User: What surface of the target does this binder cover? The target is a plasmid stabilization system protein from Euryarchaeota, and the binder is a nanobody, numbered sequentially along its chain.

Target: MRYRILLDTHALRDFQDIPEPYHTSIKEKFERLKEGFLPDLDIRKLKGFKNTYRLRVGDYRIIFELNPDYEIIVIGIRPRKTAYR

Starting binder: QVQLQESGGGLVQAGGSLRLSCAASGTTFPIYAMGWYRQAPGKEREFVATIDVIDNTNYADSVKGRFTISRDNAKNTVYLQMNSLKPEDTAVYYCAVFFTAYRLRRNLPDYWGQGTQVTVSS

The predicted pose of the binder on its target:
């Protein structure tokens, strides 16, 4: 059974703000994520949050919740924290 | 206010092809998904195809393998490539937009276009 990946309103806005060339790599990782938590996906569970995970894709972190019935809801797509100057 | 401009409809012989386009404008909010519905005379409007912002697609069984939906996110434009057309595909085709995953999951578009006529002669 494949996971269904959905974006909430905040994640939709985050995705639209990402330059188009980077959309391809993120979509490719979404296709992989539909198959499950594959060993080569950089996924970590976030402490202090219920069923919430972070997937790294290049310079971005994809924050998602894992819901029942093979449902993944992306709630944020954030650039990596930049170093303090 | 969202405005939907459909194009590409017309008369075609059975076995032929048409490509529909629909551009959305007038929104300050991102569009989650776009799709196509159709309504033949005397029938209820029916689902044809949808595509969301990460290219997840869904098709009615009656068009699978013949129709292909695609989207240009930069232009807020959705396309429907219709191949191997049959007389039963004759209908007014309506563009639809969905602002949220919730609306898409419930088959409840936020906005509709005015429709474009597709007529397939035998």
């Amino acid at each position: 059974m494949r996971y269904r990946i959905l974006l909430d309103t905040h994640a939709l806005r985050d995705f639209q703000d990402i330059p188009e060339p980077y959309h391809t790599s993120i979509k490719e990782k979404f296709e992989r994520l539909k198959e499950g938590f594959l060993p080569d996906l950089d996924i970590r569970k976030l402490k202090g949050f219920k069923n919430t995970y972070r997937l790294r894709v290049g310079d971005y972190r994809i924050i998602f919740e894992l819901n029942p019935d093979y449902e993944i809801i992306v709630i944020g797509i954030r650039p990596r924290k930049t170093a303090y100057r | 206010q969202v405005q939907l401009q459909e194009s590409g409809g017309g008369l075609v012989q059975a076995g032929g092809s048409l490509r529909l386009s629909c551009a959305a404008s007038g929104t300050t909010f991102p569009i989650y998904a776009m799709g196509w519905y159709r309504q033949a005379p005397g029938k209820e409007r029916e689902f044809v195809a949808t595509i969301d912002v990460i290219d997840n697609t869904n098709y009615a069984d009656s068009v699978k393998g013949r129709f292909t939906i695609s989207r240009d996110n930069a232009k807020n434009t959705v396309y429907l490539q219709m191949n191997s057309l049959k007389p039963e595909d004759t209908a007014v085709y309506y563009c639809a937009v969905f602002f949220t995953a919730y609306r898409l999951r419930r088959n409840l578009p936020d906005y509709w276009g005015q429709g474009t006529q597709v007529t397939v002669s035998s």

Advisor: It covers the target's strand around Ile5, Leu6 and Leu7 and the neighbouring helical surface bearing Leu12, Phe15 and Phe30. Charged residues, including Lys27, Lys34 and Glu71, border this hydrophobic patch. Every structure and every gain or loss described here is a computational estimate, not a measurement.

User: Characterise the binding outcome of phenylalanine 29 to serine, proline 30 to tyrosine and phenylalanine 98 to alanine in the binder.

Advisor: In CDR1, Phe29 grazes the target's Arg13, and Pro30 rests against its Leu12 and Gln16. Phe98, in CDR3, has no lasting contact. Predicted binding improves, so this design becomes the template for further substitutions. The pose shifts, and Tyr30 packs against the target's Leu12, Arg13 and Gln16 while hydrogen bonding to Asp17. Ser29 and Ala98 make no lasting contact, so tyrosine's longer reach is a plausible cause, though it is not isolated.

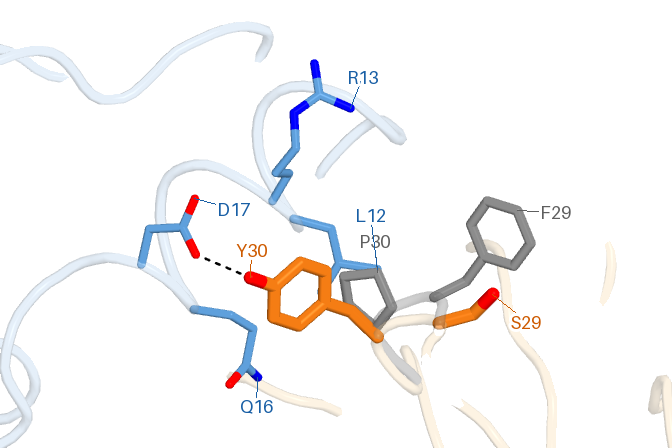
Proline 30 to tyrosine and phenylalanine 29 to serine, with old side chains gray, new ones orange, and target Leu12, Arg13, Gln16 and Asp17 blue. In every panel, a dashed line is a polar contact in that particular model; only those that persist from model to model count as bonds in the text.

User: Is tyrosine 32 to threonine with arginine 105 to lysine a neutral change?

Advisor: Tyr32, in CDR1, lies against the target's Leu7 and Leu12 and hydrogen bonds to the Leu7 backbone. Arg105, in CDR3, forms a salt bridge with the target's Glu71 and touches Leu6, near the like-charged Arg4. The change is predicted to be very detrimental, with no reliable pose. Lysine keeps the charge, but threonine probably cannot reach as tyrosine does.

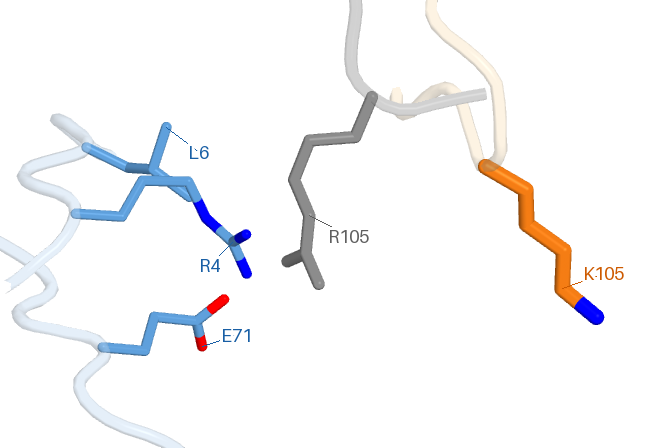
Arginine 105 to lysine, overlaid on the template's pose, near target Arg4, Leu6 and Glu71.

User: True or false: a design with tyrosine 30 to methionine, isoleucine 31 to leucine and isoleucine 54 to valine is predicted to bind less tightly than the template.

Advisor: Tyr30 holds the target's helix around Gln16, which Ile31 only brushes. Ile54, in CDR2, nestles among the target's Ile5, Leu7, Phe15 and Phe30. True, predicted binding is far weaker, and the placement is uncertain. Methionine lacks tyrosine's hydroxyl, and valine may underfill the hydrophobic patch.

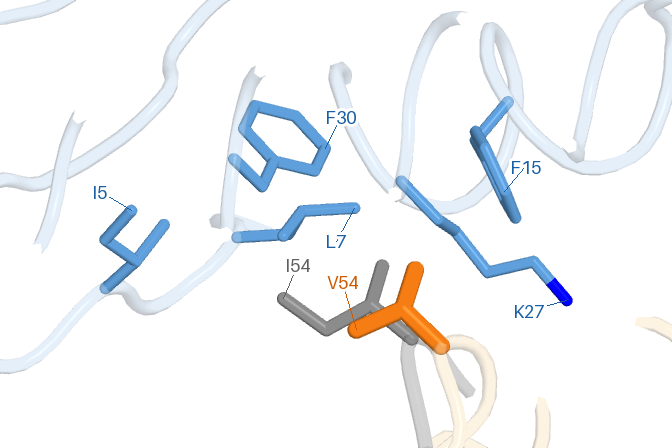
Isoleucine 54 to valine, overlaid on the template's pose, among target Ile5, Leu7, Phe15 and Phe30.

User: Are threonine 100 to asparagine and alanine 101 to tyrosine expected to make the binder stickier?

Advisor: Both sit in CDR3, where Thr100 skims the target's Thr9 and Ala101 touches its Leu6. Yes, the design is predicted to be much stickier, and it becomes the template. Tyr101 spreads over the target's Leu6, Leu7, Asp8 and Ile73, while Asn100 makes no lasting contact, suggesting that the ring covers surface alanine leaves open. CDR1 also rearranges. Tyr30 gives up the target's Leu12, Arg13 and Asp17 and now touches Phe15, while the backbones of binder Thr28 and Tyr30 hydrogen bond to the target's Gln16.

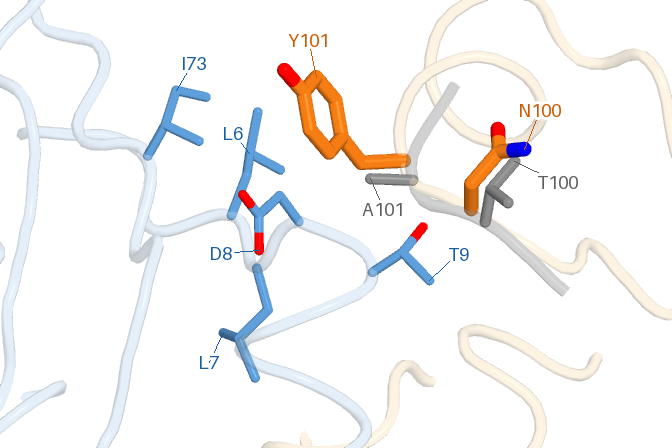
Alanine 101 to tyrosine and threonine 100 to asparagine, beside target Leu6, Leu7, Asp8, Thr9 and Ile73.

User: Characterise the outcome of threonine 28 to leucine, tyrosine 32 to aspartate and phenylalanine 99 to isoleucine.

Advisor: Thr28 bonds to the target's Gln16 through its backbone, Tyr32 covers the target's Leu7 and Leu12, and Phe99 just reaches that same Leu12. Predicted binding is severely impaired, with no dependable pose. A short, charged aspartate seems a poor substitute for a ring lying against leucines.

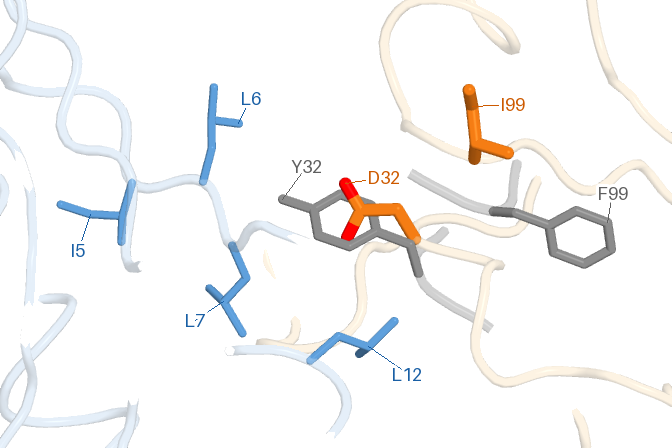
Tyrosine 32 to aspartate and phenylalanine 99 to isoleucine, overlaid on the template's pose, near target Leu7 and Leu12.

User: Is isoleucine 54 to leucine with aspartate 55 to leucine neutral?

Advisor: Ile54 fills the target's hydrophobic patch, and Asp55 forms a salt bridge with its Lys27. No, it is predicted to be highly detrimental, leaving the binder's position unresolved. Leucine at 55 cannot pair with a charge, and at 54 it branches differently from isoleucine. Either could matter.

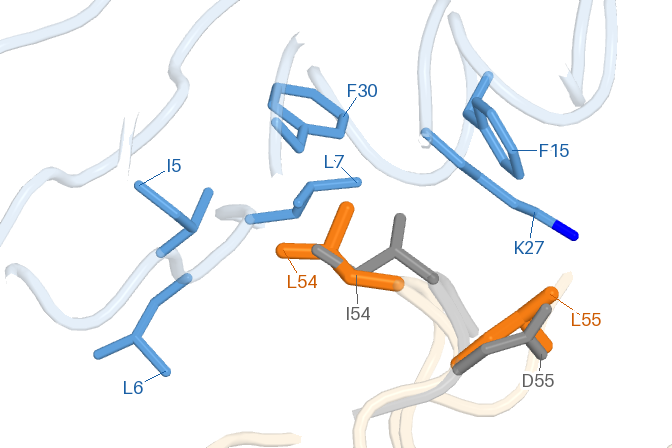
Isoleucine 54 and aspartate 55 to leucine, overlaid on the template's pose, near target Leu7, Lys27 and Phe30.

User: True or false: isoleucine 54 to leucine with tyrosine 101 to lysine weakens predicted binding.

Advisor: Ile54 meets the target's Ile5, Leu7, Phe15 and Phe30, while Tyr101 covers its Leu6 through Asp8 and Ile73. True, modelled binding is much weaker, and no trustworthy pose emerges. Lysine replaces a broad ring with a flexible, charged chain, which probably suits that largely nonpolar surface poorly, but Leu54 may contribute too.

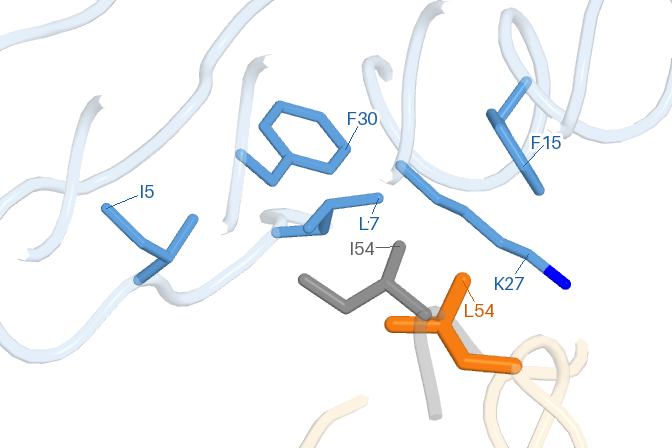
Isoleucine 54 to leucine, among target Ile5, Leu7, Phe15 and Phe30.

User: Are valine 53 to alanine, isoleucine 54 to glutamine and arginine 105 to methionine predicted to make it stickier?

Advisor: Val53 leans on the target's Leu12 and Phe15, Ile54 sits alongside, and Arg105 pairs with the target's Glu71. No, it is expected to be far less sticky, with no settled pose. Shrinking one hydrophobic residue, making another polar and removing a salt bridge could each be costly.

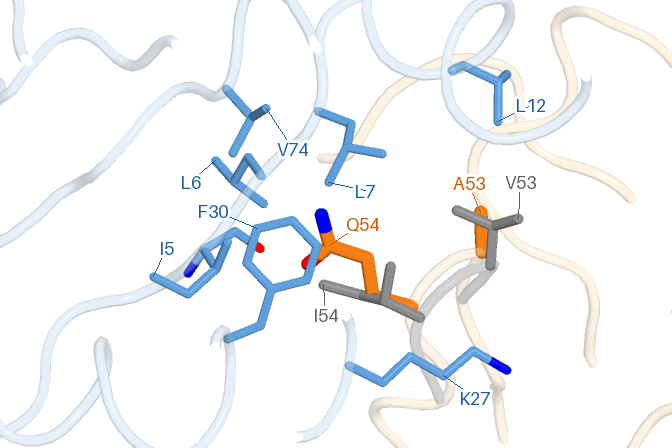
Isoleucine 54 to glutamine and valine 53 to alanine, overlaid on the template's pose, near target Leu7, Leu12 and Phe30.

User: Characterise the outcome of tyrosine 30 to asparagine, aspartate 55 to tryptophan and asparagine 56 to isoleucine.

Advisor: Tyr30 lies against the target's Phe15, Gln16 and His23. Asp55 and Asn56 engage its Lys27 and Lys34, by salt bridge and hydrogen bond respectively. Computed binding is greatly impaired, and the pose is unreliable. Both lysines lose their polar partners while CDR1 loses a ring, which may explain the drop.

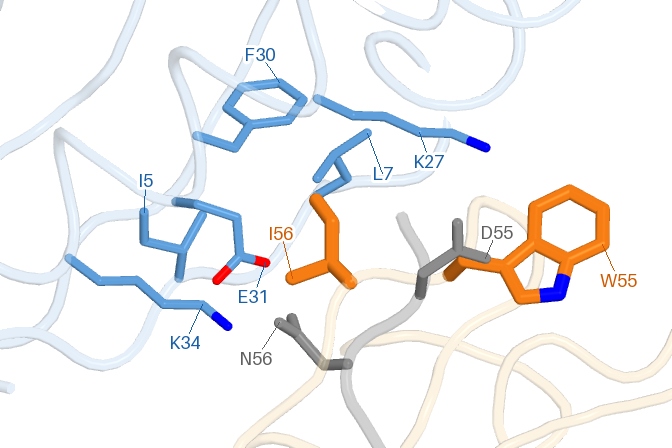
Asparagine 56 to isoleucine and aspartate 55 to tryptophan, near target Lys27, Glu31 and Lys34.

User: Are tyrosine 30 to arginine, phenylalanine 99 to histidine and tyrosine 101 to alanine neutral together?

Advisor: Tyr30 and Tyr101 cover helix and strand surfaces of the target, while Phe99 grazes its Leu12. No, they are predicted to be very detrimental, and the binder has no clear placement. Alanine returns position 101 to its small starting residue, and arginine may pack less well than tyrosine against the target's Phe15.

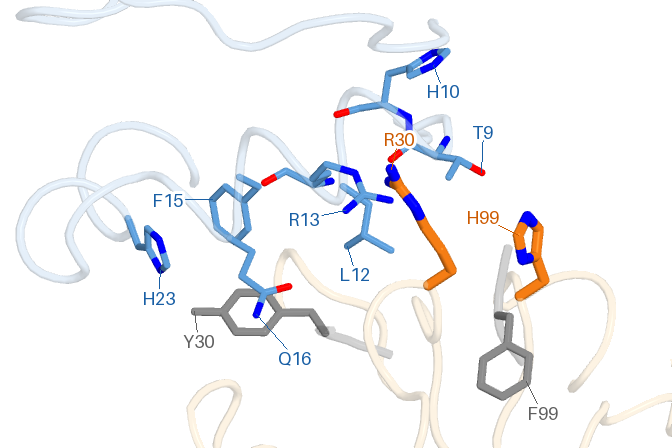
Tyrosine 30 to arginine and phenylalanine 99 to histidine, overlaid on the template's pose, near target Leu12, Phe15 and Gln16.

User: True or false: tyrosine 32 to proline, isoleucine 54 to valine and aspartate 55 to asparagine loosen modelled binding.

Advisor: Tyr32 and Ile54 both contact the target's Leu7, and Asp55 pairs with its Lys27. True, predicted binding is far looser, without a credible pose. Proline may distort CDR1, valine offers less bulk, and asparagine lacks the charge for a salt bridge.

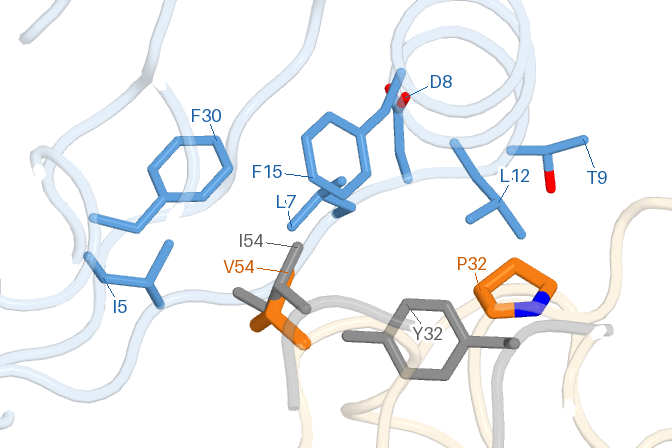
Isoleucine 54 to valine and tyrosine 32 to proline, near target Leu7, Leu12, Phe15 and Phe30.

User: Are tyrosine 32 to glutamate, aspartate 55 to glutamate and phenylalanine 99 to leucine expected to make it stickier?

Advisor: Tyr32 and, faintly, Phe99 touch the target's Leu12, while Asp55 meets its Lys27. No, it is modelled as much less sticky, with its placement in doubt. Position 55 keeps its charge, so a carboxylate at 32 beside the target's leucines is the likelier cause.

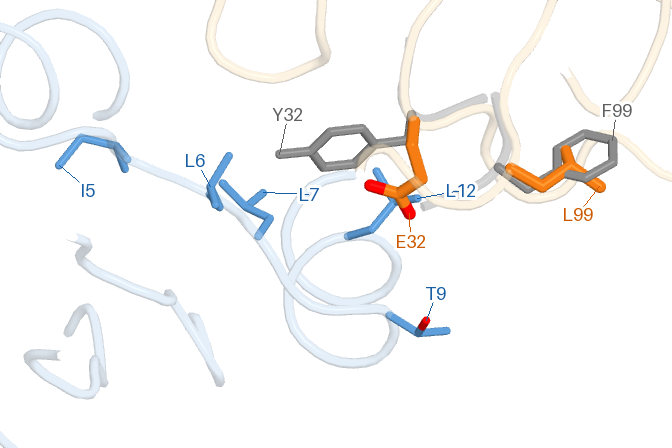
Tyrosine 32 to glutamate and phenylalanine 99 to leucine, overlaid on the template's pose, near target Leu7 and Leu12.

User: Characterise the outcome of tyrosine 30 to glycine with arginine 105 to glycine.

Advisor: Tyr30 contacts the target's Phe15, Gln16 and His23, and Arg105 bridges to its Glu71. Predicted binding is strongly impaired. Gly30 only brushes the target's Leu12 and Gln16, Gly105 holds nothing, and binder Thr28 loses its backbone hydrogen bond. Removing both side chains apparently loosens two separate parts of the interface.

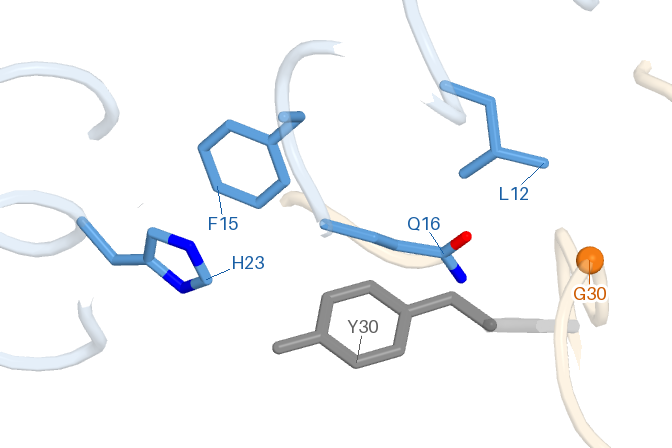
Tyrosine 30 to glycine, beside target Leu12, Phe15, Gln16 and His23.

User: Is tyrosine 32 to lysine with asparagine 56 to lysine neutral?

Advisor: Tyr32 hydrogen bonds to the target's Leu7 backbone, and Asn56 to its Lys34. No, it is predicted to be highly detrimental, with no convincing pose. One new charge would face leucines, and the other may repel the target's Lys34.

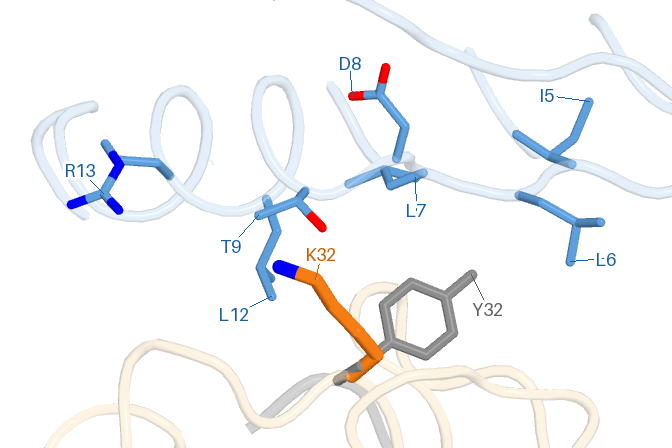
Tyrosine 32 to lysine, near target Leu7, Asp8 and Leu12.

User: True or false: isoleucine 54 to alanine with arginine 105 to glutamine is predicted to weaken binding.

Advisor: Ile54 occupies the patch around the target's Phe30, and Arg105 pairs with its Glu71. True, computed binding is much weaker, and the pose is uncertain. Alanine probably leaves a gap, and neutral glutamine cannot form the salt bridge.

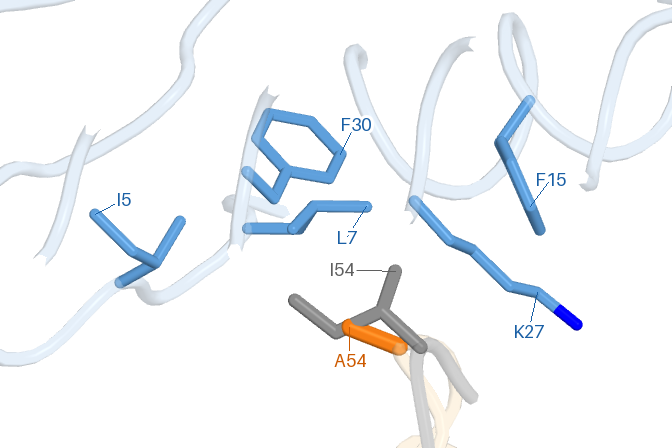
Isoleucine 54 to alanine, overlaid on the template's pose, among target Ile5, Leu7, Phe15 and Phe30.

User: Are valine 53 to isoleucine and isoleucine 54 to leucine expected to make it stickier?

Advisor: Val53 touches the target's Leu12 and Phe15, and Ile54 its Ile5, Leu7, Phe15 and Phe30. No, it is predicted to be far less sticky. Ile53 adds the target's Gln16, but Leu54 loses its Ile5. Binder Tyr30 returns to its earlier contacts, and both CDR1 backbone bonds to the target's Gln16 disappear. Shape seems to matter here as well as hydrophobicity.

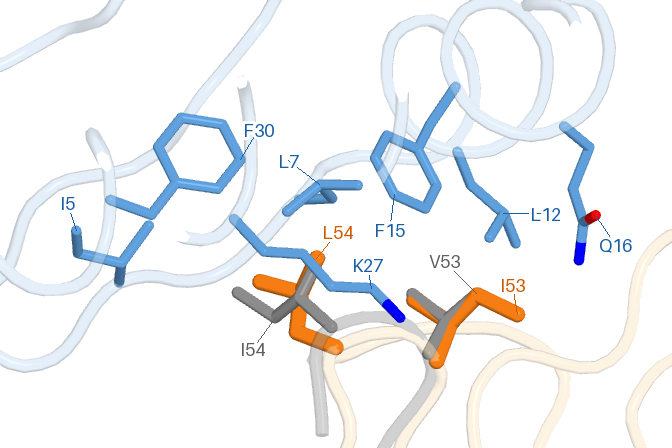
Isoleucine 54 to leucine and valine 53 to isoleucine, near target Ile5, Phe15, Gln16 and Phe30.

User: Characterise the outcome of tyrosine 32 to phenylalanine with valine 53 to threonine.

Advisor: Both residues lean on the target's Leu12, and Tyr32 also bonds to its Leu7 backbone. Predicted binding is severely impaired, with no reliable pose. Phenylalanine removes a hydroxyl that may supply that bond, while threonine adds one against a nonpolar surface. Their effects cannot be separated.

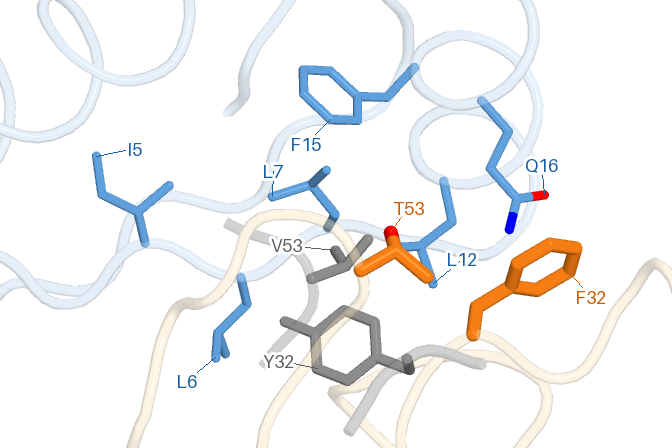
Tyrosine 32 to phenylalanine and valine 53 to threonine, near target Leu7, Leu12 and Phe15.

User: Which design is best overall, and what does this target want?

Advisor: The best carries Ser29, Tyr30, Ala98, Asn100 and Tyr101. It is predicted to bind far better than the starting nanobody, with a confidently modelled interface.

Final binder: QVQLQESGGGLVQAGGSLRLSCAASGTTSYIYAMGWYRQAPGKEREFVATIDVIDNTNYADSVKGRFTISRDNAKNTVYLQMNSLKPEDTAVYYCAVAFNYYRLRRNLPDYWGQGTQVTVSS

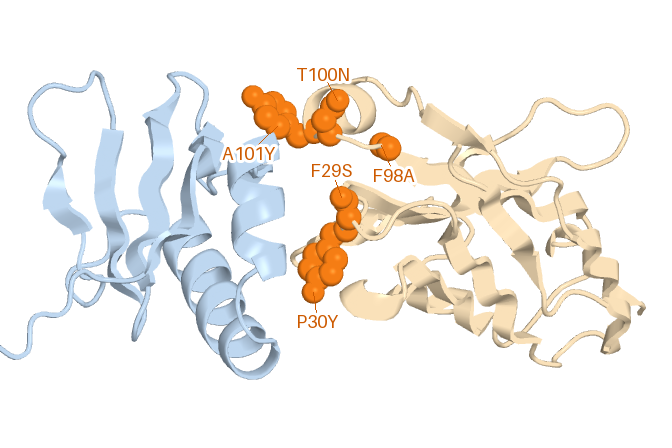
The final complex, with the target pale blue, the binder pale orange and side chains that differ from the start as orange spheres.

The predictions favor three binder tyrosines: Tyr30 against the target's Phe15, Gln16 and His23; Tyr32 on its Leu7 and Leu12, with a hydrogen bond to the strand backbone; and Tyr101 over its Leu6 through Asp8 and Ile73. In CDR2 they favor the compact, beta-branched Val53 and Ile54 on the hydrophobic patch. Around the rim, the target's Lys27 pairs with the acidic Asp55, its Lys34 with the neutral polar Asn56, its Glu71 with the basic Arg105, and its Gln16 with the CDR1 backbone.

They disfavor shrinking these side chains, putting charge against the leucines, removing the rim's polar partners, and even subtle reshaping at binder positions 53 and 54. Because every design combines substitutions, each preference for a single position remains an inference.